# Mutating an antibody Fv against a tail fiber assembly protein

The binder covered a helical face and the neighboring C-terminal loop of an Enterobacteriaceae tail fiber assembly protein, a surface mixing hydrophobic and polar side chains. All structures and binding outcomes here were computed, not measured.

Target: MSVEVFSEFFSELPPAGKIRIAGPDGLPAWADIPKPSKAELISQAEQQKQRRIDDAMQSISVIQLKLRAGRKLTPDETINLNLTLDYIEAVEATDTSTAPDINWPAIPA

Starting Fv: VH: EVQLQQSGTVLARPGASVKMSCEASGYTFTDYYMHWLKKRPGQGLEWIGTIKPSNGKTSYNQRFKGKAKLTAVTSTSTAYMELSSLTNEDSAVYYCTRNALPNYPIHVFAYWGQGTTLTVSS VL: DIQMTQTTSSLSASLGDRVTISCRASQDIIYRLTWYQQKPDGTVKLLIYYALKLHSGVPSRFSGSGSGTDYSLTISNLEQEDVANYFCQQHSSSPPTFGGGTKLEIK

This is the structural model for those sequences.
Amino acid sequence: MSVEVFSEFFSELPPAGKIRIAGPDGLPAWADIPKPSKAELISQAEQQKQRRIDDAMQSISVIQLKLRAGRKLTPDETINLNLTLDYIEAVEATDTSTAPDINWPAIPA
Amino acid sequence: EVQLQQSGTVLARPGASVKMSCEASGYTFTDYYMHWLKKRPGQGLEWIGTIKPSNGKTSYNQRFKGKAKLTAVTSTSTAYMELSSLTNEDSAVYYCTRNALPNYPIHVFAYWGQGTTLTVSS
Amino acid sequence: DIQMTQTTSSLSASLGDRVTISCRASQDIIYRLTWYQQKPDGTVKLLIYYALKLHSGVPSRFSGSGSGTDYSLTISNLEQEDVANYFCQQHSSSPPTFGGGTKLEIK
Repeated sequence: MSVEVFSEFFSELPPAGKIRIAGPDGLPAWADIPKPSKAELISQAEQQKQRRIDDAMQSISVIQLKLRAGRKLTPDETINLNLTLDYIEAVEATDTSTAPDINWPAIPA
Repeated sequence: EVQLQQSGTVLARPGASVKMSCEASGYTFTDYYMHWLKKRPGQGLEWIGTIKPSNGKTSYNQRFKGKAKLTAVTSTSTAYMELSSLTNEDSAVYYCTRNALPNYPIHVFAYWGQGTTLTVSS
Repeated sequence: DIQMTQTTSSLSASLGDRVTISCRASQDIIYRLTWYQQKPDGTVKLLIYYALKLHSGVPSRFSGSGSGTDYSLTISNLEQEDVANYFCQQHSSSPPTFGGGTKLEIK
């Protein structure tokens, strides 16, 4: 490897979506970033599912406190609680085997 | 725009079977549950069942188990309902409907087909 | 199955009126009630979901109310385009079930 080739290759940031690898002849080259496996994509989708459930549970935390304290909910609070529970059920039922192409449920507006 | 185009009027004899279609356009067919409803004159709508086109999984109203069979063909974005062992009680208008939101099994029906009239007569 | 009852099968009112259409469930459905409008040409529109929530694009003269087993759809400032059949649906338990409908006419 010439000094000029070495300086150029190692003095530059990788092009977008590329990493440095050993090329033919052992010289530096650019290659695509390895893509996640199907199993890794499904695992990432399962983590996203859990985050969506956790966020939904957090959004009703005050309502949960009111129920534990024996307070009555307003109509809006009761509707929001039940909307959120229906959303959680839909998220739980979402098929992640189609990762990364998942159309996650949205909470009805 | 979302459209559900149903197949035409059917005349059938008792004991026969019929298969009607619901062709979907304007959205991703596999993302939404498709439902079927029955409407007889002077009566309210009855829910027959639902299908998730992405995996073909179905759920039926107990009243229609053995009567109705739901299928879907994703390559043509078409849902089908087959009604078997027809009687006069099966004379009705049948609707296909799509859920308002993707992946919800909850039955809020945002889009409706124009209906398929089935007449069963001896 | 949850029975849905609309005891008024038809209703006649004047332009500009406020009308109320009732729907009763055989058990508590906890606001899991939807209202639909079916125009004379057969097209069906979603009006109200979760008993109280106005669907996107529906005029604000439509509103929902009620709780428990008793729910209502109110149409204020009635317009000619409101001539339709209005029916309710519960989604609290499977199978979803429907009211028999209330036909609204302008006299």

Numbering runs sequentially along each chain, not by an antibody scheme. Each candidate was compared with the parent, the best design up to that point.

## Candidate 1

Heavy-chain L101F changed a CDR-H3 leucine resting on target Pro108. Light-chain Y31F (CDR-L1) changed a tyrosine against target Pro75, Thr78 and Ile79, and L52I (CDR-L2) a leucine on Ile79. Per the model, these mutations probably left recognition intact, and the parent stayed. All kept their contacts, suggesting that these spots tolerated similar hydrophobic groups.

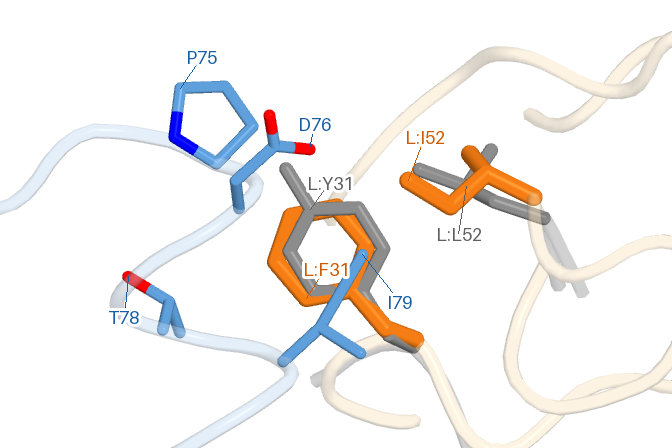
Light-chain Y31F and L52I near target Pro75, Thr78 and Ile79, with old side chains gray, new ones orange and target residues blue. These views use one predicted model apiece and draw its polar contacts as dashes; a bond that most other predictions lack is treated as absent in the text.

## Candidate 2

Heavy-chain D31R replaced a CDR-H1 aspartate hydrogen-bonded to target Asn103, while L101Y replaced the leucine on target Pro108. With both engineered in, the Fv was predicted to be about as tight a partner, so neither was kept. The contacts survived, plausibly because an asparagine amide can hydrogen-bond with either charge and proline accommodates aromatic rings.

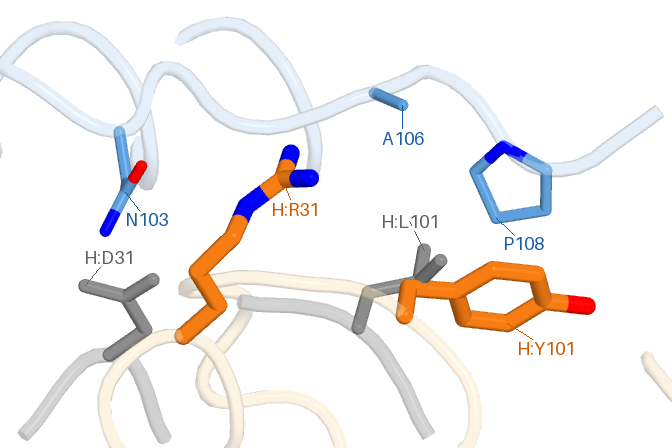
Heavy-chain L101Y and D31R near target Asn103 and Pro108.

## Candidate 3

Heavy-chain Y104F altered a CDR-H3 tyrosine that lay against target Asp86, Tyr87, Ala90, Pro105 and Pro108 and hydrogen-bonded to the Ala106 backbone. Light-chain Y50L replaced a CDR-L2 tyrosine touching target Ile79 and Leu83 and hydrogen-bonding to Asp86. For this pair, predicted binding was higher, and it became the parent.

Both hydrogen bonds vanished. Heavy-chain Phe104 traded target Pro105 for Leu83, light-chain Leu50 kept only Ile79, and light-chain Arg32 let go of Asn82. Phenylalanine may have suited the largely nonpolar patch better, though neither mutation was tested alone.

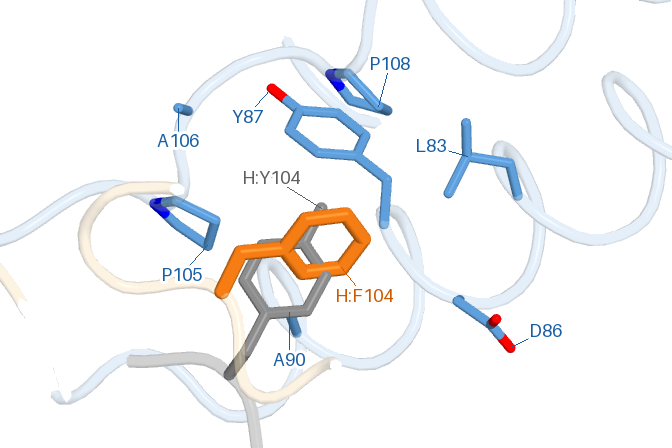
Heavy-chain Y104F among target Leu83, Asp86, Tyr87, Ala90 and Pro108.

## Candidate 4

Light-chain R32Y removed a CDR-L1 salt bridge to target Asp86, and L52Y enlarged the leucine on target Ile79. In predicted binding, the result was far inferior to the parent and was dropped. Tyr32 hydrogen-bonded to target Asp86 and the Asn82 backbone, and Tyr52 to Asp76, while heavy-chain Phe104 lost Leu83. Neutral hydrogen bonds may have been a poor substitute for the charge pair.

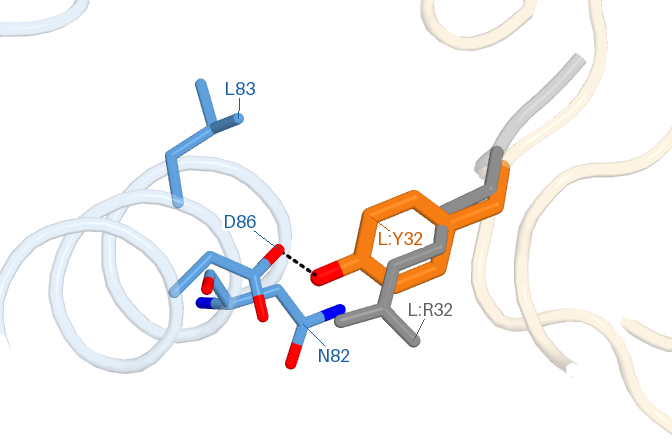
Light-chain R32Y beside target Asn82, Leu83 and Asp86.

## Candidate 5

Light-chain Y31F trimmed the tyrosine on target Pro75, Thr78 and Ile79, while R32L replaced the arginine paired with Asp86. In the computation, they appeared to compromise binding severely and were discarded. No reliable binding arrangement emerged. Since Y31F had been tolerated in candidate 1, losing the arginine was the likelier cause.

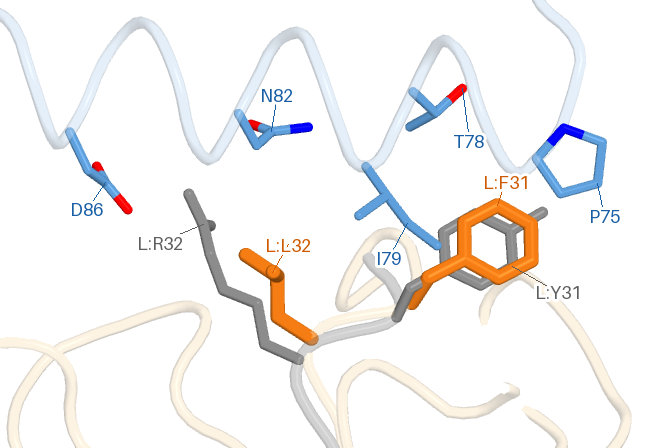
Light-chain Y31F and R32L with target Pro75, Thr78, Ile79 and Asp86.

## Candidate 6

Heavy-chain P102H replaced a CDR-H3 proline that now sat against target Ala106, sharing a backbone hydrogen bond. F104Y restored the hydroxyl to the ring contacting target Leu83, Asp86, Tyr87, Ala90 and Pro108. Per the model, this probably impaired recognition greatly, so the parent stayed.

His102 bonded to the target Trp104 backbone instead, and Tyr104 retained only Asp86 and Ala90. Losing proline's rigidity may have unseated the loop.

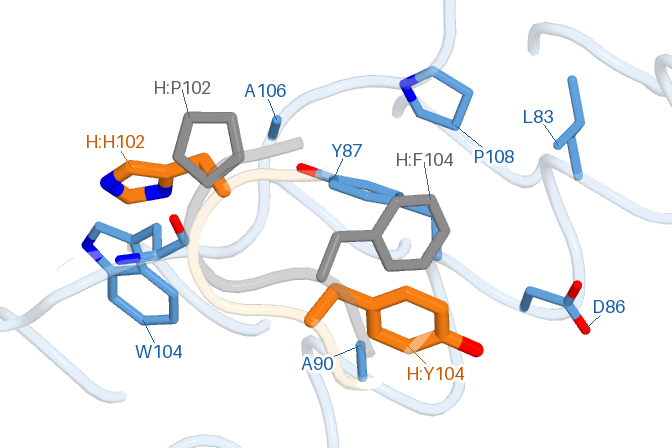
Heavy-chain F104Y and P102H near target Asp86, Ala90, Trp104 and Ala106.

## Candidate 7

Heavy-chain F104Y, on the patch around target Tyr87, was paired with light-chain L52G, which removed a side chain covering target Ile79. With these built in, the Fv was predicted to be a looser partner and was set aside.

Tyr104 regained its bond to the target Ala106 backbone but lost Leu83 and Pro108. Light-chain Gly52 only grazed Ile79, which Tyr31 and Leu50 also released. Poorer hydrophobic packing may have outweighed the gains, which included a salt bridge from heavy-chain Lys57 to target Asp95.

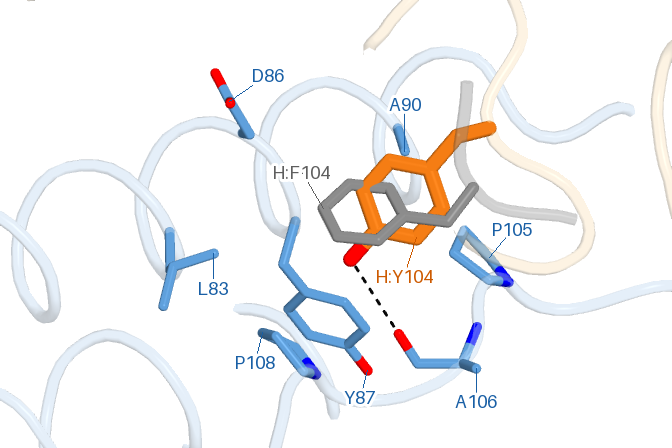
Heavy-chain F104Y among target Tyr87, Ala90, Pro105 and Ala106.

## Candidate 8

Heavy-chain N103L replaced a CDR-H3 asparagine that touched target Asn103 and Trp104 and bonded to the latter's backbone. F104L replaced the ring spanning target Leu83 to Pro108. Here, predicted binding was much lower, and the parent stood.

The Fv shifted, Leu103 lacked the hydrogen bond, and Leu104 reached only target Tyr87, Pro105 and Pro108. Either the lost polar anchor or the smaller side chain could have been responsible.

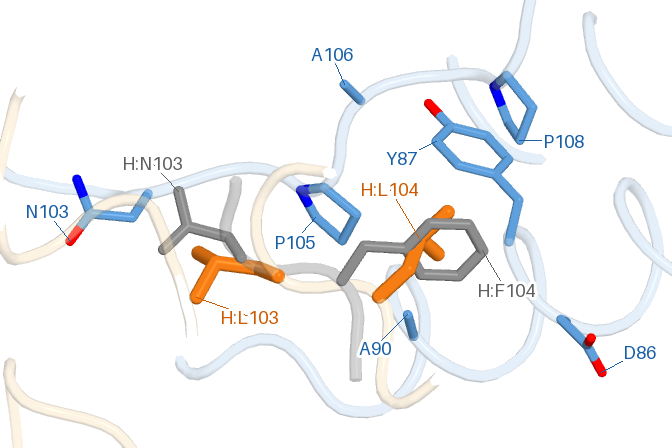
Heavy-chain F104L and N103L near target Tyr87, Asn103, Pro105 and Pro108.

## Candidate 9

Heavy-chain S54N changed a CDR-H2 serine that just brushed target Asn103, and light-chain L50F enlarged the leucine on target Ile79. In modelled binding, this was on par with the parent and was not kept. Asn54 remained peripheral, Phe50 added target Leu83, and light-chain Arg32 recovered Asn82. The contacts did not explain why these additions brought no benefit.

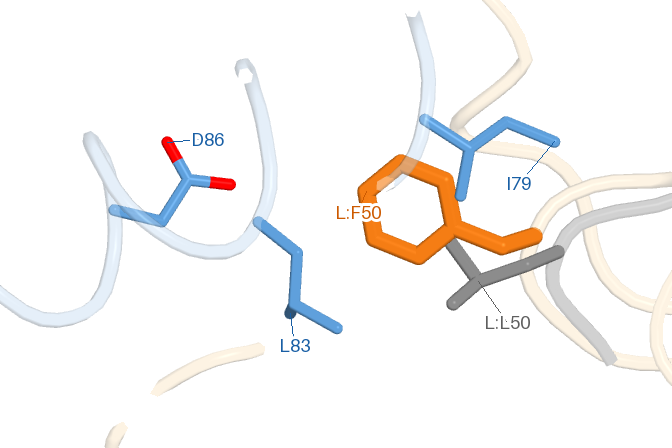
Light-chain L50F beside target Ile79, Leu83 and Asp86.

## Candidate 10

Heavy-chain P105W replaced a CDR-H3 proline skimming target Ala90, while light-chain L52K put a charge where leucine met target Ile79. In the prediction, the pair appeared to weaken binding and was dropped. Trp105 reached target Leu83, and Lys52 kept Ile79 while forming a salt bridge with Asp76. The contacts alone did not account for the decline, though tryptophan's bulk may have strained the loop.

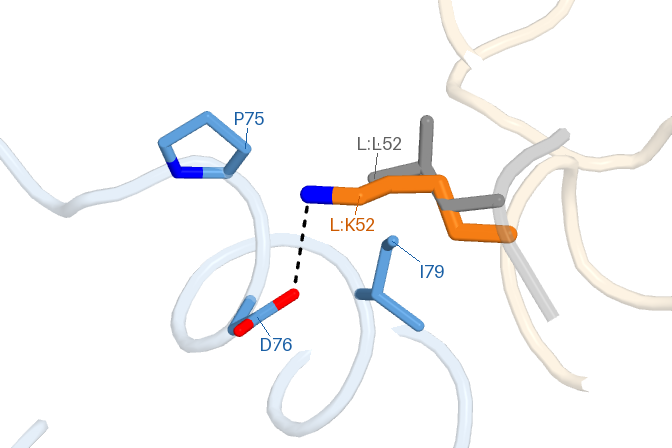
Light-chain L52K near target Pro75, Asp76 and Ile79.

## Candidate 11

Heavy-chain N103S shortened the asparagine bonded to the target Trp104 backbone, and light-chain L50Q made the leucine on target Ile79 polar. Per the model, these probably impaired recognition, so the parent remained.

The Fv bound in a different position. Ser103 had no stable contact, while Gln50 left Ile79 for target Leu83 and Asn82, bonding to the latter's backbone. Serine may have been too short to anchor CDR-H3.

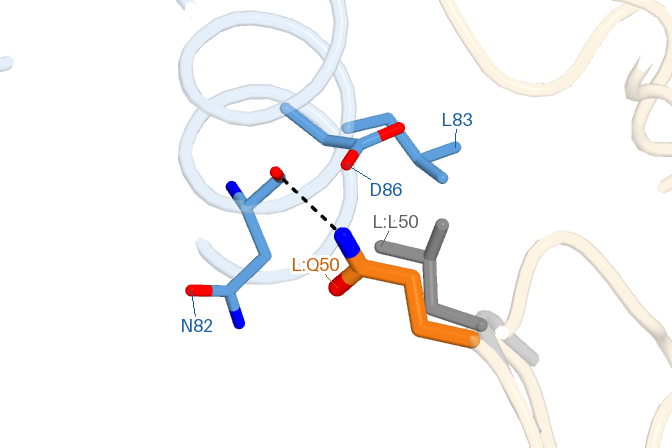
Light-chain L50Q near target Asn82, Leu83 and Asp86, with the old binder overlaid on the new pose.

## Candidate 12

Heavy-chain F104H put a polar ring on the patch around target Tyr87 and Ala90. Light-chain Y31L replaced the aromatic against target Pro75, Thr78 and Ile79. Carrying both, the Fv was expected to be a far looser partner and was discarded. The model could not place it with confidence. Histidine may have been too polar for the patch, although Y31L could also have contributed.

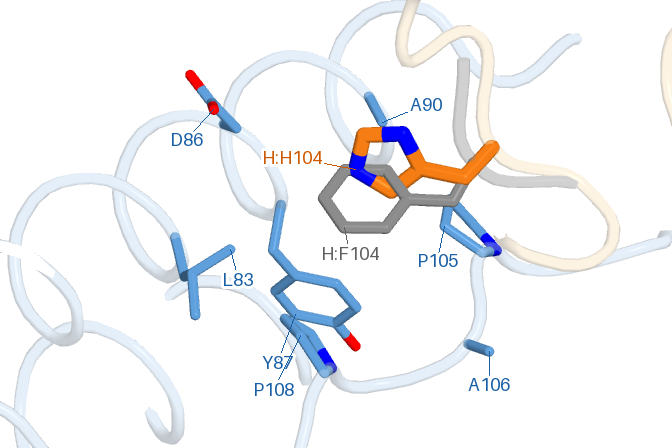
Heavy-chain F104H with target Leu83, Tyr87, Ala90 and Pro108.

## Candidate 13

Heavy-chain P105L and I106A changed adjacent CDR-H3 residues that only grazed target Ala90 and Leu83, respectively. For these mutations, computed binding was higher, and they formed the new parent.

Leu105 settled against target Leu83, Ala106 made no lasting contact, and heavy-chain Phe104 gained target Pro105. Tryptophan had also reached Leu83 in candidate 10, so leucine's more modest size, or room freed by alanine, may have mattered.

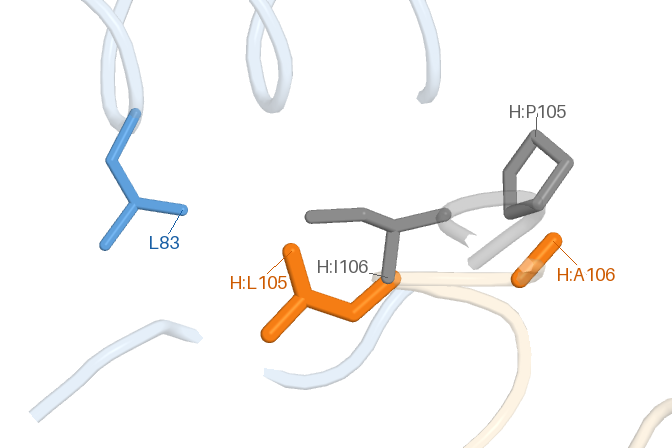
Heavy-chain P105L and I106A near target Leu83, with the old binder overlaid on the new pose.

## Candidate 14

Heavy-chain A100P and V108I changed CDR-H3 residues with no consistent target contact. Light-chain L50Y restored tyrosine where leucine now touched target Ile79 and Leu83. In predicted binding, the combination was superior and took over as parent.

Tyr50 lay against target Asn82, Leu83 and Asp86, hydrogen-bonding to Asp86. Light-chain Arg32 regained Asn82 and Leu52 reached Pro75, while Tyr31 lost Pro75 and Ile79. Heavy-chain Pro100 and Ile108 stayed off the target but may have shaped the loop. Since candidate 3 had improved while removing this tyrosine, its value probably depended on context.

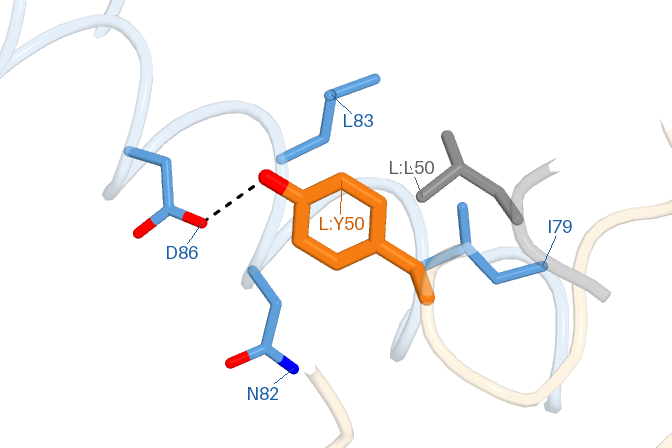
Light-chain L50Y beside target Asn82, Leu83 and Asp86.

## Candidate 15

Heavy-chain F104I replaced the ring touching target Leu83, Asp86, Tyr87, Ala90, Pro105 and Pro108. Light-chain K53V shortened a CDR-L2 lysine lying on target Ile79. In the model, they appeared to compromise binding badly, and the parent stayed. No dependable complex emerged. Branched isoleucine perhaps could not cover the patch as a flat ring did, but K53V's share was unknown.

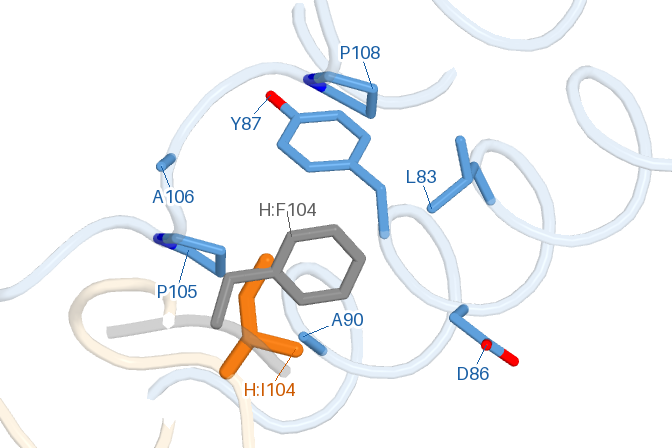
Heavy-chain F104I with target Leu83, Tyr87, Ala90 and Pro108.

## What the target wanted

Candidate 14 was best overall, with a confidently modelled interface and far better predicted binding than the start. It carried heavy-chain A100P, Y104F, P105L, I106A and V108I, with the light chain back at its original sequence.

Final Fv: VH: EVQLQQSGTVLARPGASVKMSCEASGYTFTDYYMHWLKKRPGQGLEWIGTIKPSNGKTSYNQRFKGKAKLTAVTSTSTAYMELSSLTNEDSAVYYCTRNPLPNFLAHIFAYWGQGTTLTVSS VL: DIQMTQTTSSLSASLGDRVTISCRASQDIIYRLTWYQQKPDGTVKLLIYYALKLHSGVPSRFSGSGSGTDYSLTISNLEQEDVANYFCQQHSSSPPTFGGGTKLEIK

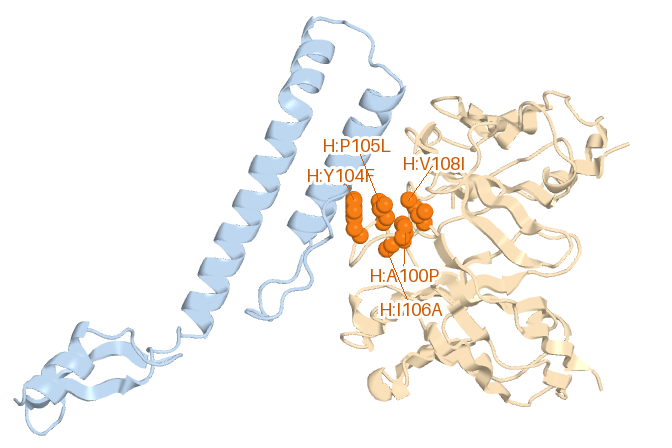
The final complex, with the target pale blue, the binder pale orange and side chains differing from the start as orange spheres.

The predictions favored phenylalanine at heavy-chain 104, bridging the target's helix and loop, with Leu105 beside it on target Leu83. They also favored heavy-chain Pro102 and Asn103, which gripped the backbone of target Ala106 and Trp104.

On the light chain, they favored Arg32's positive charge against target Asp86, with Tyr50 adding a hydrogen bond in the final setting and Leu52 covering Pro75, Thr78 and Ile79. Heavy-chain 31, 54 and 101 tolerated the changes tried.

Although mutations always came in combination, the predictions argued against removing the light-chain Arg32 charge, replacing heavy-chain Pro102, Asn103 or Phe104, or giving up hydrophobic coverage of the helix merely to add polar contacts.